The target is a HEAT repeat domain-containing protein from Pseudomonadota, possibly one domain of a larger chain, and the binder is a nanobody.

Target sequence: MYNKFDTCISDFSHESEPGDYWYDCAILESTKILKQFDNNDWDLLLKQLNSKPVFWQKRLVECLDDLHNPYELEIILDLINTDDDDLFITCVDSLRFLNLSSLDNLKKDWLLSKIETLLGKASPPVKRILEGLIVKIN

Starting nanobody: QVQLQESGGGLVQAGGSLRLSCAASGSISSNDIFGWYRQAPGKEREFVAAINSIREANYADSVKGRFTISRDNAKNTVYLQMNSLKPEDTAVYYCAVYLSSGSNKSYWGQGTQVTVSS

Here is the predicted structure of the unmutated complex.
């Protein structure tokens, strides 16, 4: 199932904003493939994760949004370690809705410090996303 | 398991400089974060600076512009260059590392004393 998923989202990984077909249709099909992943598929995804382009990583995070499985948090905490602001904000948006009660304090302090540097230049919608995570981890 | 050893602490006059080092031994993940914290007598431990595996650095407002965090990934060593030191910087400085893979856990050094005299 991993190769099928990879093929599906690769078609939408050429740019930051893939357009309406992704958000209305293709994301649903890609998420259905993720729901069929066995442990070997997840292990392969985790092994390949950091070799993938940033736009591929963004599509993956967008697919994880309603999955509610143990891999979602692990993947997002891995990918949030990025210098790409758009991917970082996409990861923050997802983290706001996850259980972070066991998150390590150094990781929390890192996130809070980076969020503070981004707040000054954030648009109102992005600022709302960033502030949402501040409230959740404080 | 990871063990951390700080060095480079000491006594310095206000306006002076010190460089702290922290060497990590053991297995380090590819998505680690090194951090420096400090604790003054009678105060809570506070965040100073952190640097991730891609060398993105973040600082507390109180040290921004005076302190620089850096890392040598080949040696698993993090540094804190402290310039323009003030008496308010007097504290025990602790090194920490966060490992994302495995246990989502931080490991801490024993601390090194920094004392800034006026």
């Amino acid at each position: 199932m991993y190769n099928k998923f990879d093929t599906c989202i690769s078609d939408f990984s050429h740019e930051s904003e893939p357009g309406d077909y992704w958000y209305d249709c293709a994301i649903l099909e890609s998420t259905k493939i993720l729901k069929q992943f066995d442990n070997n598929d997840w292990d392969l995804l985790l092994k390949q994760l950091n070799s993938k382009p940033v736009f591929w990583q963004k599509r993956l995070v967008e697919c994880l949004d309603d999955l509610h499985n143990p891999y979602e948090l692990e993947i997002i905490l891995d990918l949030i370690n990025t210098d790409d602001d758009d991917l970082f904000i996409t990861c923050v948006d997802s983290l706001r809705f996850l259980n972070l009660s066991s998150l390590d304090n150094l990781k929390k302090d890192w996130l809070l410090s980076k969020i503070e540097t981004l707040l000054g230049k954030a648009s109102p919608p992005v600022k709302r996303i960033l502030e949402g995570l501040i409230v959740k981890i404080n | 398991q990871v063990q951390l050893q700080e060095s480079g602490g000491g006594l310095v006059q206000a306006g002076g400089s010190l460089r702290l080092s922290c060497a990590a031994s053991g297995s380090i993940s590819s998505n680690d974060i090194f951090g420096w914290y400090r604790q003054a007598p009678g105060k809570e431990r506070e965040f100073v600076a952190a640097i991730n595996s891609i060398r993105e650095a973040n600082y507390a407002d109180s040290v921004k512009g005076r302190f620089t965090i850096s890392r040598d990934n080949a040696k698993n060593t993090v540094y804190l260059q402290m310039n323009s030191l003030k008496p308010e910087d007097t504290a025990v400085y602790y090194c920490a590392v966060y490992l994302s893979s495995g246990s989502n856990k931080s490991y801490w050094g024993q601390g090194t004393q920094v004392t800034v005299s006026s």

The site is largely helical, spanning the target's Glu74 and Leu77 and a stretch from Asn105 to Thr117, with loop residues Asn81, Thr82, Asp83 and Asp104 alongside. Numbering runs sequentially along each chain rather than following an antibody scheme. Every structure and binding outcome here is a prediction, with no measured affinity behind it. Each candidate is built on and compared with the reference, the best design so far.

## Candidate 1: Ile33→Leu

The binder's Ile33, in CDR1, lies against the target's Leu106, Lys107 and Trp110. With leucine there, computed binding goes up, and this becomes the reference. The partners are unchanged, so contacts alone don't explain the gain. Perhaps moving the branch one carbon outward suits this greasy patch.

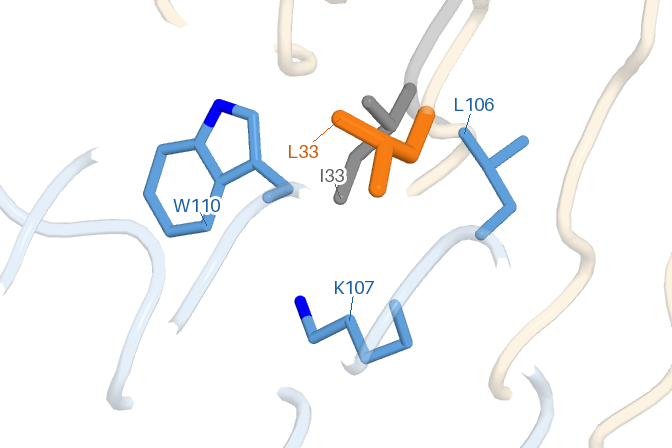
Ile33→Leu beside the target's Leu106, Lys107 and Trp110, with the old side chain gray, the new one orange and target residues blue. Only one of the repeated predictions is pictured each time, with dashes for its possible hydrogen bonds; the text follows the consensus of the predictions, so the two can differ.

## Candidate 2: Asn31→Arg + Ile54→Pro

In the reference, CDR1's Asn31 only grazes the target's Asn50, Asp78 and Asn81, while CDR2's Ile54 rests on its Thr82 and Asp83. Computed binding holds about level, and the reference stays. Arg31 forms a salt bridge with Asp78 and hydrogen bonds to Asn50 and Asn81, but Pro54 has no lasting contact. Gains and losses may cancel, or neither position may matter much.

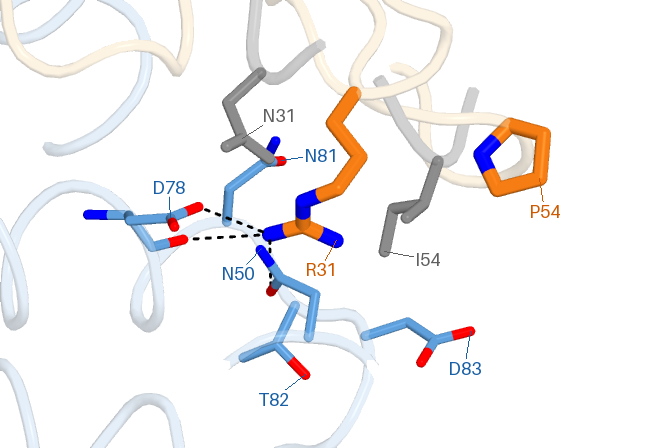
Asn31→Arg + Ile54→Pro, with the target's Asn50, Asp78, Asn81, Thr82 and Asp83.

## Candidate 3: Asn52→Leu

Asn52, in CDR2, sits against the target's Trp110. The leucine version is a poorer predicted binder and is dropped. Leu52 keeps Trp110 and reaches the target's Asn81, but the binder's Ile54 leaves Thr82 and Asp83, and its Asn58 leaves Lys114. The bulkier, nonpolar side chain may shift the whole loop.

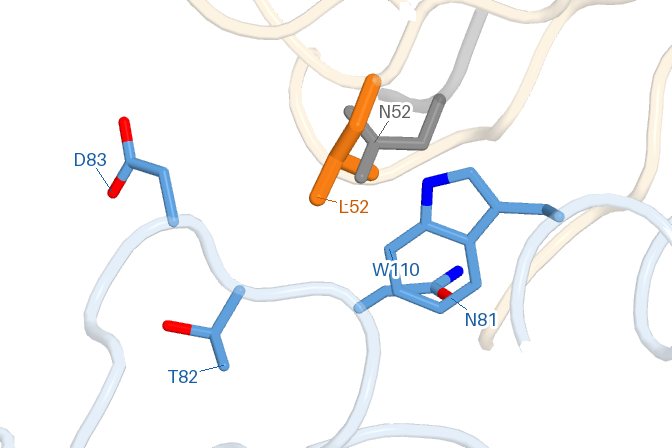
Asn52→Leu, with the target's Asn81, Thr82, Asp83 and Trp110.

## Candidate 4: Asn52→Gly

Here the same asparagine, with its Trp110 contact, is reduced to glycine. Computed binding falls sharply. Gly52 hardly reaches the target's indole ring, and the binder's Glu56 loses it too. Taken with the leucine result, this suggests that a compact polar side chain both covers the ring and holds CDR2 in shape.

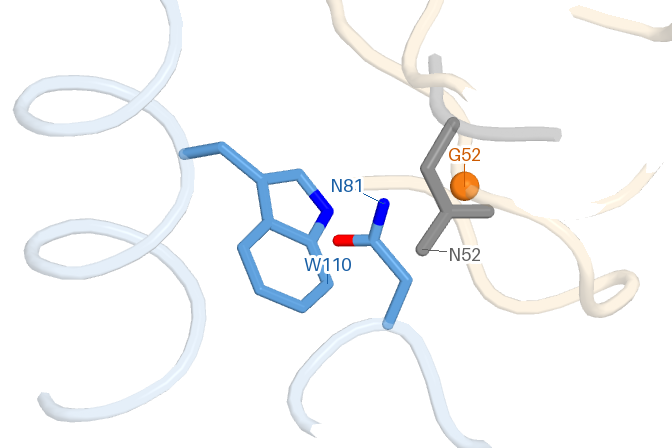
Asn52→Gly, with the target's Asn81 and Trp110.

## Candidate 5: Leu33→Arg

Arginine replaces the leucine that meets the target's Leu106, Lys107 and Trp110. The result is a far poorer predicted binder, for which no reliable binding mode emerges. A long, positively charged side chain is probably costly to bury among nonpolar groups, especially beside a lysine.

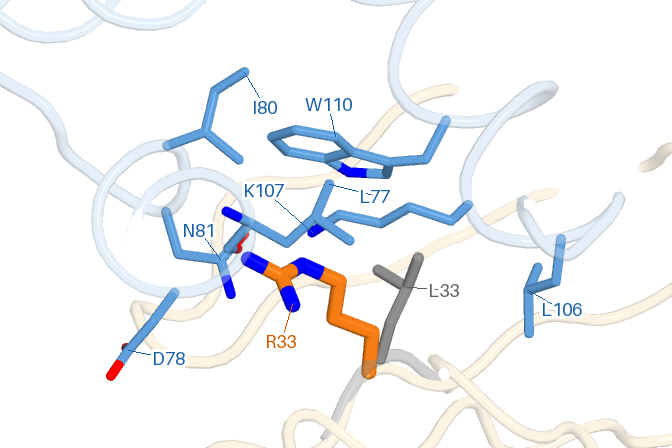
Leu33→Arg laid onto the earlier design's pose, with target residues including Asn81, Leu106, Lys107 and Trp110.

## Candidate 6: Gly35→Leu

Gly35, at the end of CDR1, makes only glancing contact with the target's Leu106. Computed binding goes down with this edit. Leu35 does engage Leu106, as do the binder's Ala96, Ser106 and Trp108. However, Leu33 loses Leu106, Phe47 loses the target's Asp109, and Asn52 loses Trp110. The space above glycine seems to be what lets Leu106 seat properly.

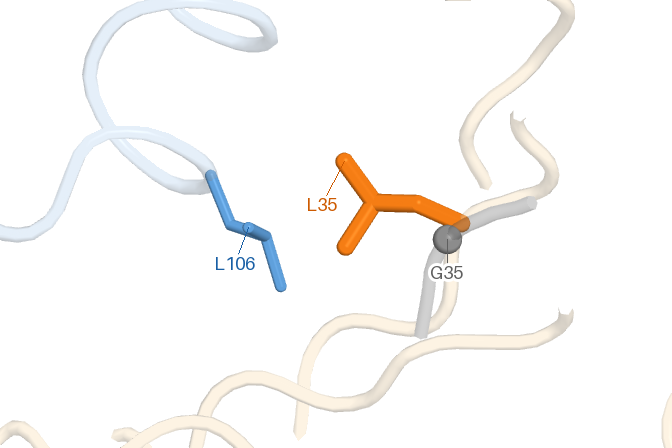
Gly35→Leu beside the target's Leu106.

## Candidate 7: Val97→Pro

Val97, at the base of CDR3, just brushes the target's Leu106. Proline brings a large drop in computed binding, and the complex cannot be modelled with confidence. So light a contact hardly explains this. More likely proline, with its restricted backbone and missing amide hydrogen, disturbs the strand that supports CDR3.

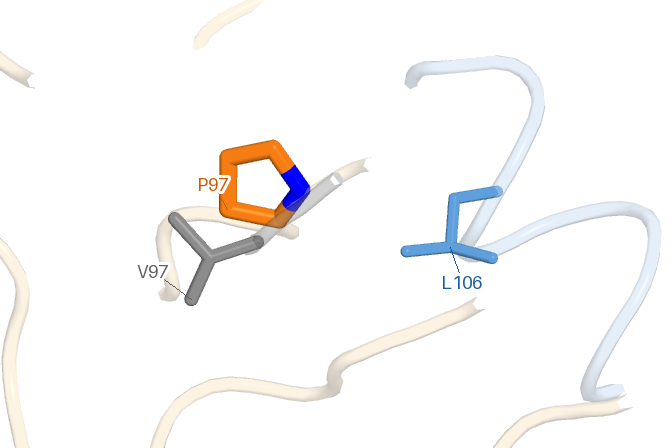
Val97→Pro near the target's Leu106.

## Candidate 8: Asn31→Gln

This edit lengthens Asn31, which skims the target's Asn50, Asp78 and Asn81, by one carbon. Computed binding is essentially unchanged, so the reference stands. Gln31 finds no stable partner, although the neighboring Asp32 gains a hydrogen bond to Asn81 and a salt bridge with the target's Lys107. Position 31 looks peripheral.

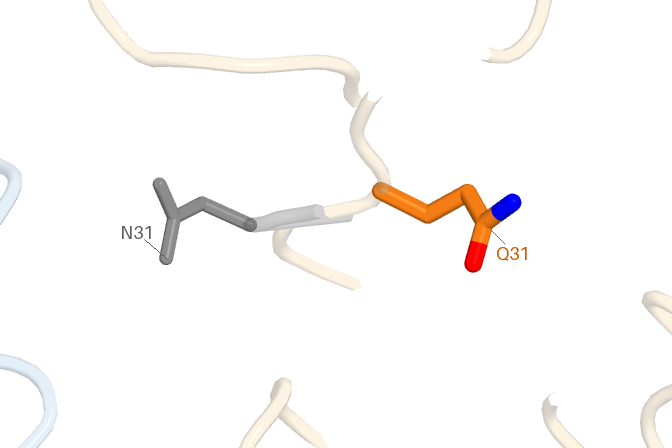
Asn31→Gln, with the old binder laid onto the new pose and no target residue close enough to draw.

## Candidate 9: Ala96→Val

Ala96, in CDR3, lies at the very edge of contact with the target's Leu106. Valine makes a poorer predicted binder. It presses on Leu106, but the framework's Tyr37 loses its packing against the target's Asp109. As at position 35, extra bulk appears to displace an existing contact.

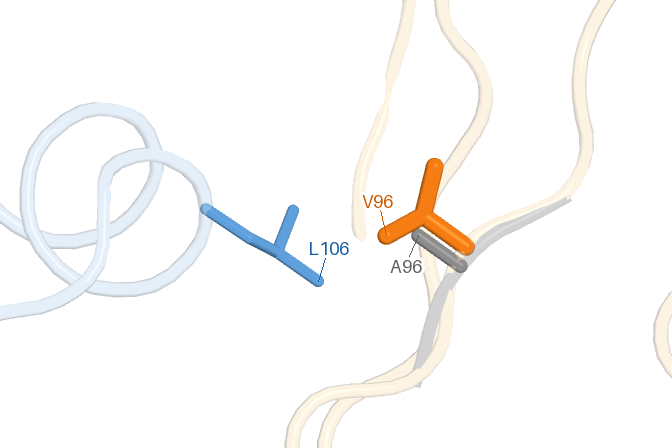
Ala96→Val beside the target's Leu106.

## Candidate 10: Leu33→Ile + Tyr98→Asp

Leu33, against the target's Leu106, Lys107 and Trp110, reverts to isoleucine. CDR3's Tyr98, which covers the target's Asp104, Leu106 and Lys107, becomes aspartate. Computed binding goes down steeply, leaving no trustworthy pose. The starting design accommodated isoleucine, so suspicion falls on Asp98, which removes a broad ring and puts negative charge near Asp104. That edit is not tested alone, though.

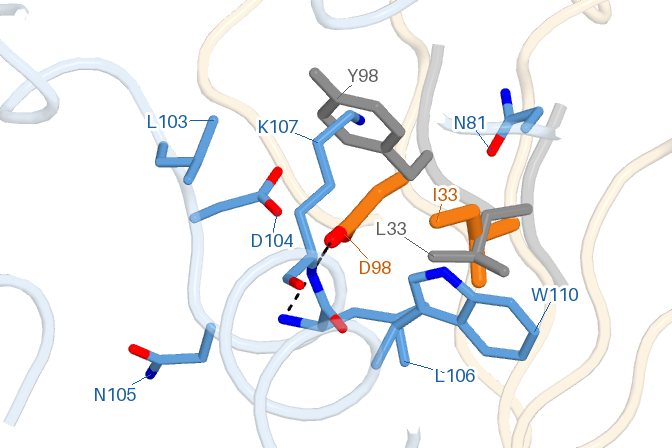
Leu33→Ile + Tyr98→Asp, with target residues including Asp104, Leu106, Lys107 and Trp110.

## Candidate 11: Leu33→Thr + Ser101→Lys

Leu33 spans the target's Leu106, Lys107 and Trp110, whereas CDR3's Ser101 scarcely meets its Glu74. Together the edits give a poorer predicted binder. Thr33 retains only Trp110, and Lys101 remains marginal to Glu74. The binder's Asn31 picks up hydrogen bonds to the target's Asp78 and Asn81, without making up the difference. Threonine is plausibly too short and polar, although the two edits cannot be separated.

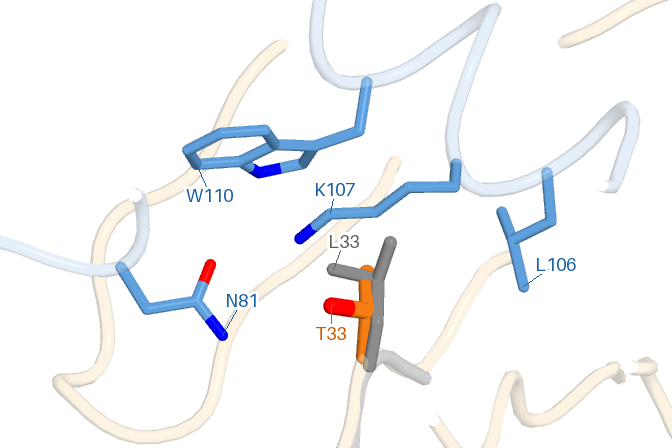
Leu33→Thr, with the target's Asn81, Leu106, Lys107 and Trp110.

## Candidate 12: Leu33→Trp + Tyr98→Leu

Both original residues touch the target's Leu106 and Lys107, with Leu33 also reaching Trp110 and Tyr98 reaching Asp104. Computed binding is much lower for this pair, and the placement of the nanobody becomes uncertain. Tryptophan may overfill position 33, leucine may cover too little at 98, or both.

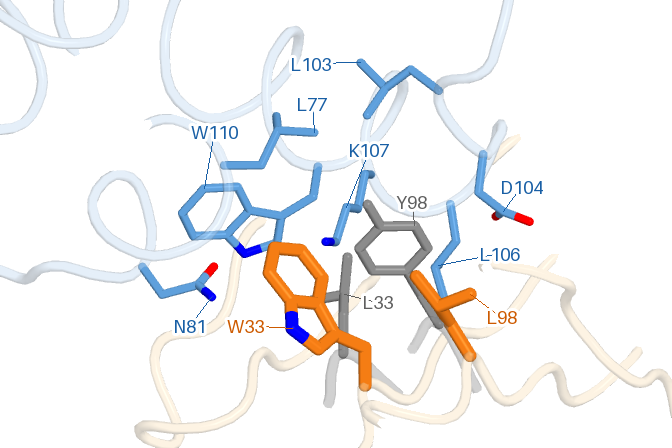
Leu33→Trp + Tyr98→Leu, with target residues including Asp104, Leu106, Lys107 and Trp110.

## Candidate 13: Leu33→Phe

Phenylalanine now takes leucine's place against the target's Leu106, Lys107 and Trp110, with no other edit. This is a much poorer predicted binder, lacking a dependable pose. Hydrophobicity alone is evidently not enough, and a rigid ring probably does not fit the space.

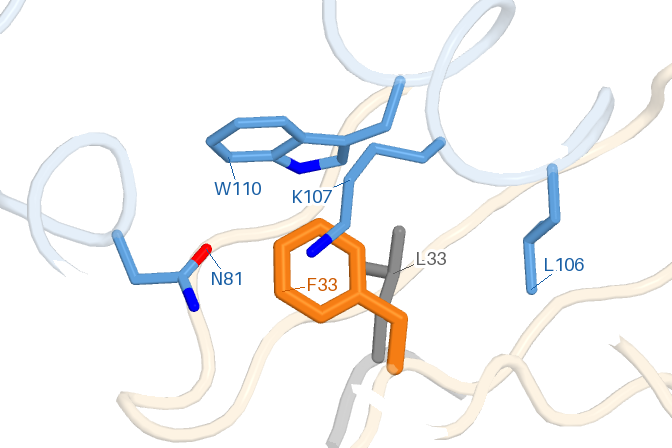
Leu33→Phe, with the target's Asn81, Leu106, Lys107 and Trp110.

## Candidate 14: Gly35→Leu + Ile54→Thr

Gly35 is only fleetingly in touch with the target's Leu106, and Ile54 leans on its Thr82 and Asp83. Down goes computed binding. Thr54 keeps only Asp83, while Leu35 again meets Leu106 as the binder's Leu33 loses it and Phe47 leaves the target's Asp109. Gly35→Leu was unfavorable by itself and could account for the decline. Threonine shows no sign of rescuing it.

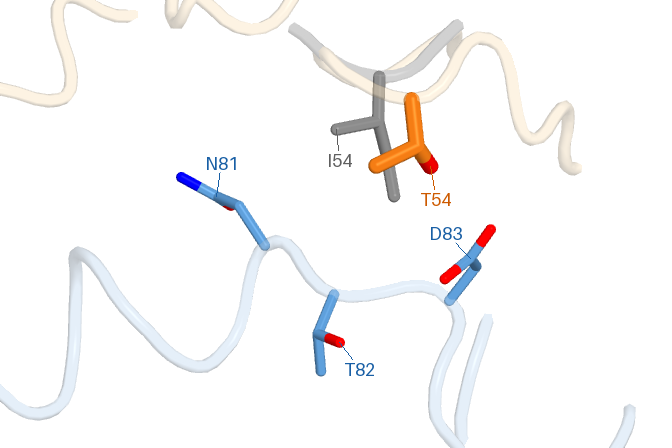
Ile54→Thr, with the target's Asn81, Thr82 and Asp83.

## Candidate 15: Asn58→His + Asn104→Gly

CDR2's Asn58 lies across the target's Trp110, Ser113 and Lys114. The binder's Asn104, in CDR3, passes lightly over the target's Ser102, Leu103 and Asp104. This candidate is a better predicted binder and becomes the reference.

His58 keeps the same partners, and Gly104 makes almost no contact. The binder's Ile54 lets go of Asp83, and its Asp32 gains links to the target's Asn81 and Lys107, though those links also appeared in candidate 8 without benefit. Histidine may offer Trp110 a broader surface, or glycine may relax CDR3, but neither edit can be credited alone.

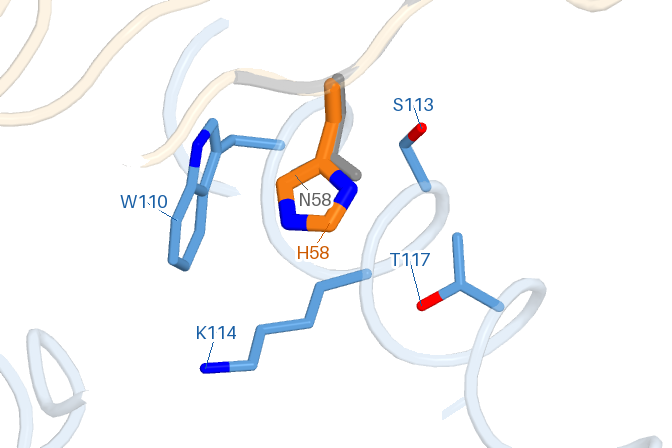
Asn58→His, with the target's Trp110, Ser113, Lys114 and Thr117.

The best design overall carries Ile33→Leu + Asn58→His + Asn104→Gly. It is a far better predicted binder than the start, with a confidently modelled interface.

Final nanobody: QVQLQESGGGLVQAGGSLRLSCAASGSISSNDLFGWYRQAPGKEREFVAAINSIREAHYADSVKGRFTISRDNAKNTVYLQMNSLKPEDTAVYYCAVYLSSGSGKSYWGQGTQVTVSS

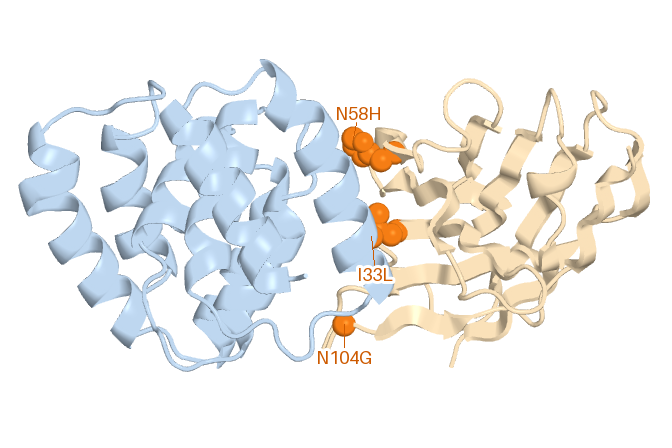
The whole final complex, with the target pale blue, the binder pale orange and the side chains that differ from the start as orange spheres.

The predictions favor a close fit around the target's Leu106, Lys107 and Trp110. On the binder, that means a medium aliphatic side chain at 33, with leucine the best tried, and small residues at 35 and 96. Asparagine is preferred at 52, and His58 with Gly104 is favored as a pair. Tyr98 seems worth keeping, though it is only ever edited alongside position 33.

Around this core, the final model uses binder residues never edited here. Tyr37 and Phe47 meet the target's Asp109, Ala50 meets Trp110, and Ser106 hydrogen-bonds to Asp104. Asp32 and Glu56 supply negative charge for the target's Lys107 and Lys114. The binder's Asp61 sits near the target's Glu116, a possible repulsion that remains untested.

The predictions disfavor arginine or an aromatic ring at 33, added bulk at 35 or 96, leucine or glycine at 52, and proline at 97. Position 31 appears tolerant, and extra polar contacts there come with no computed gain.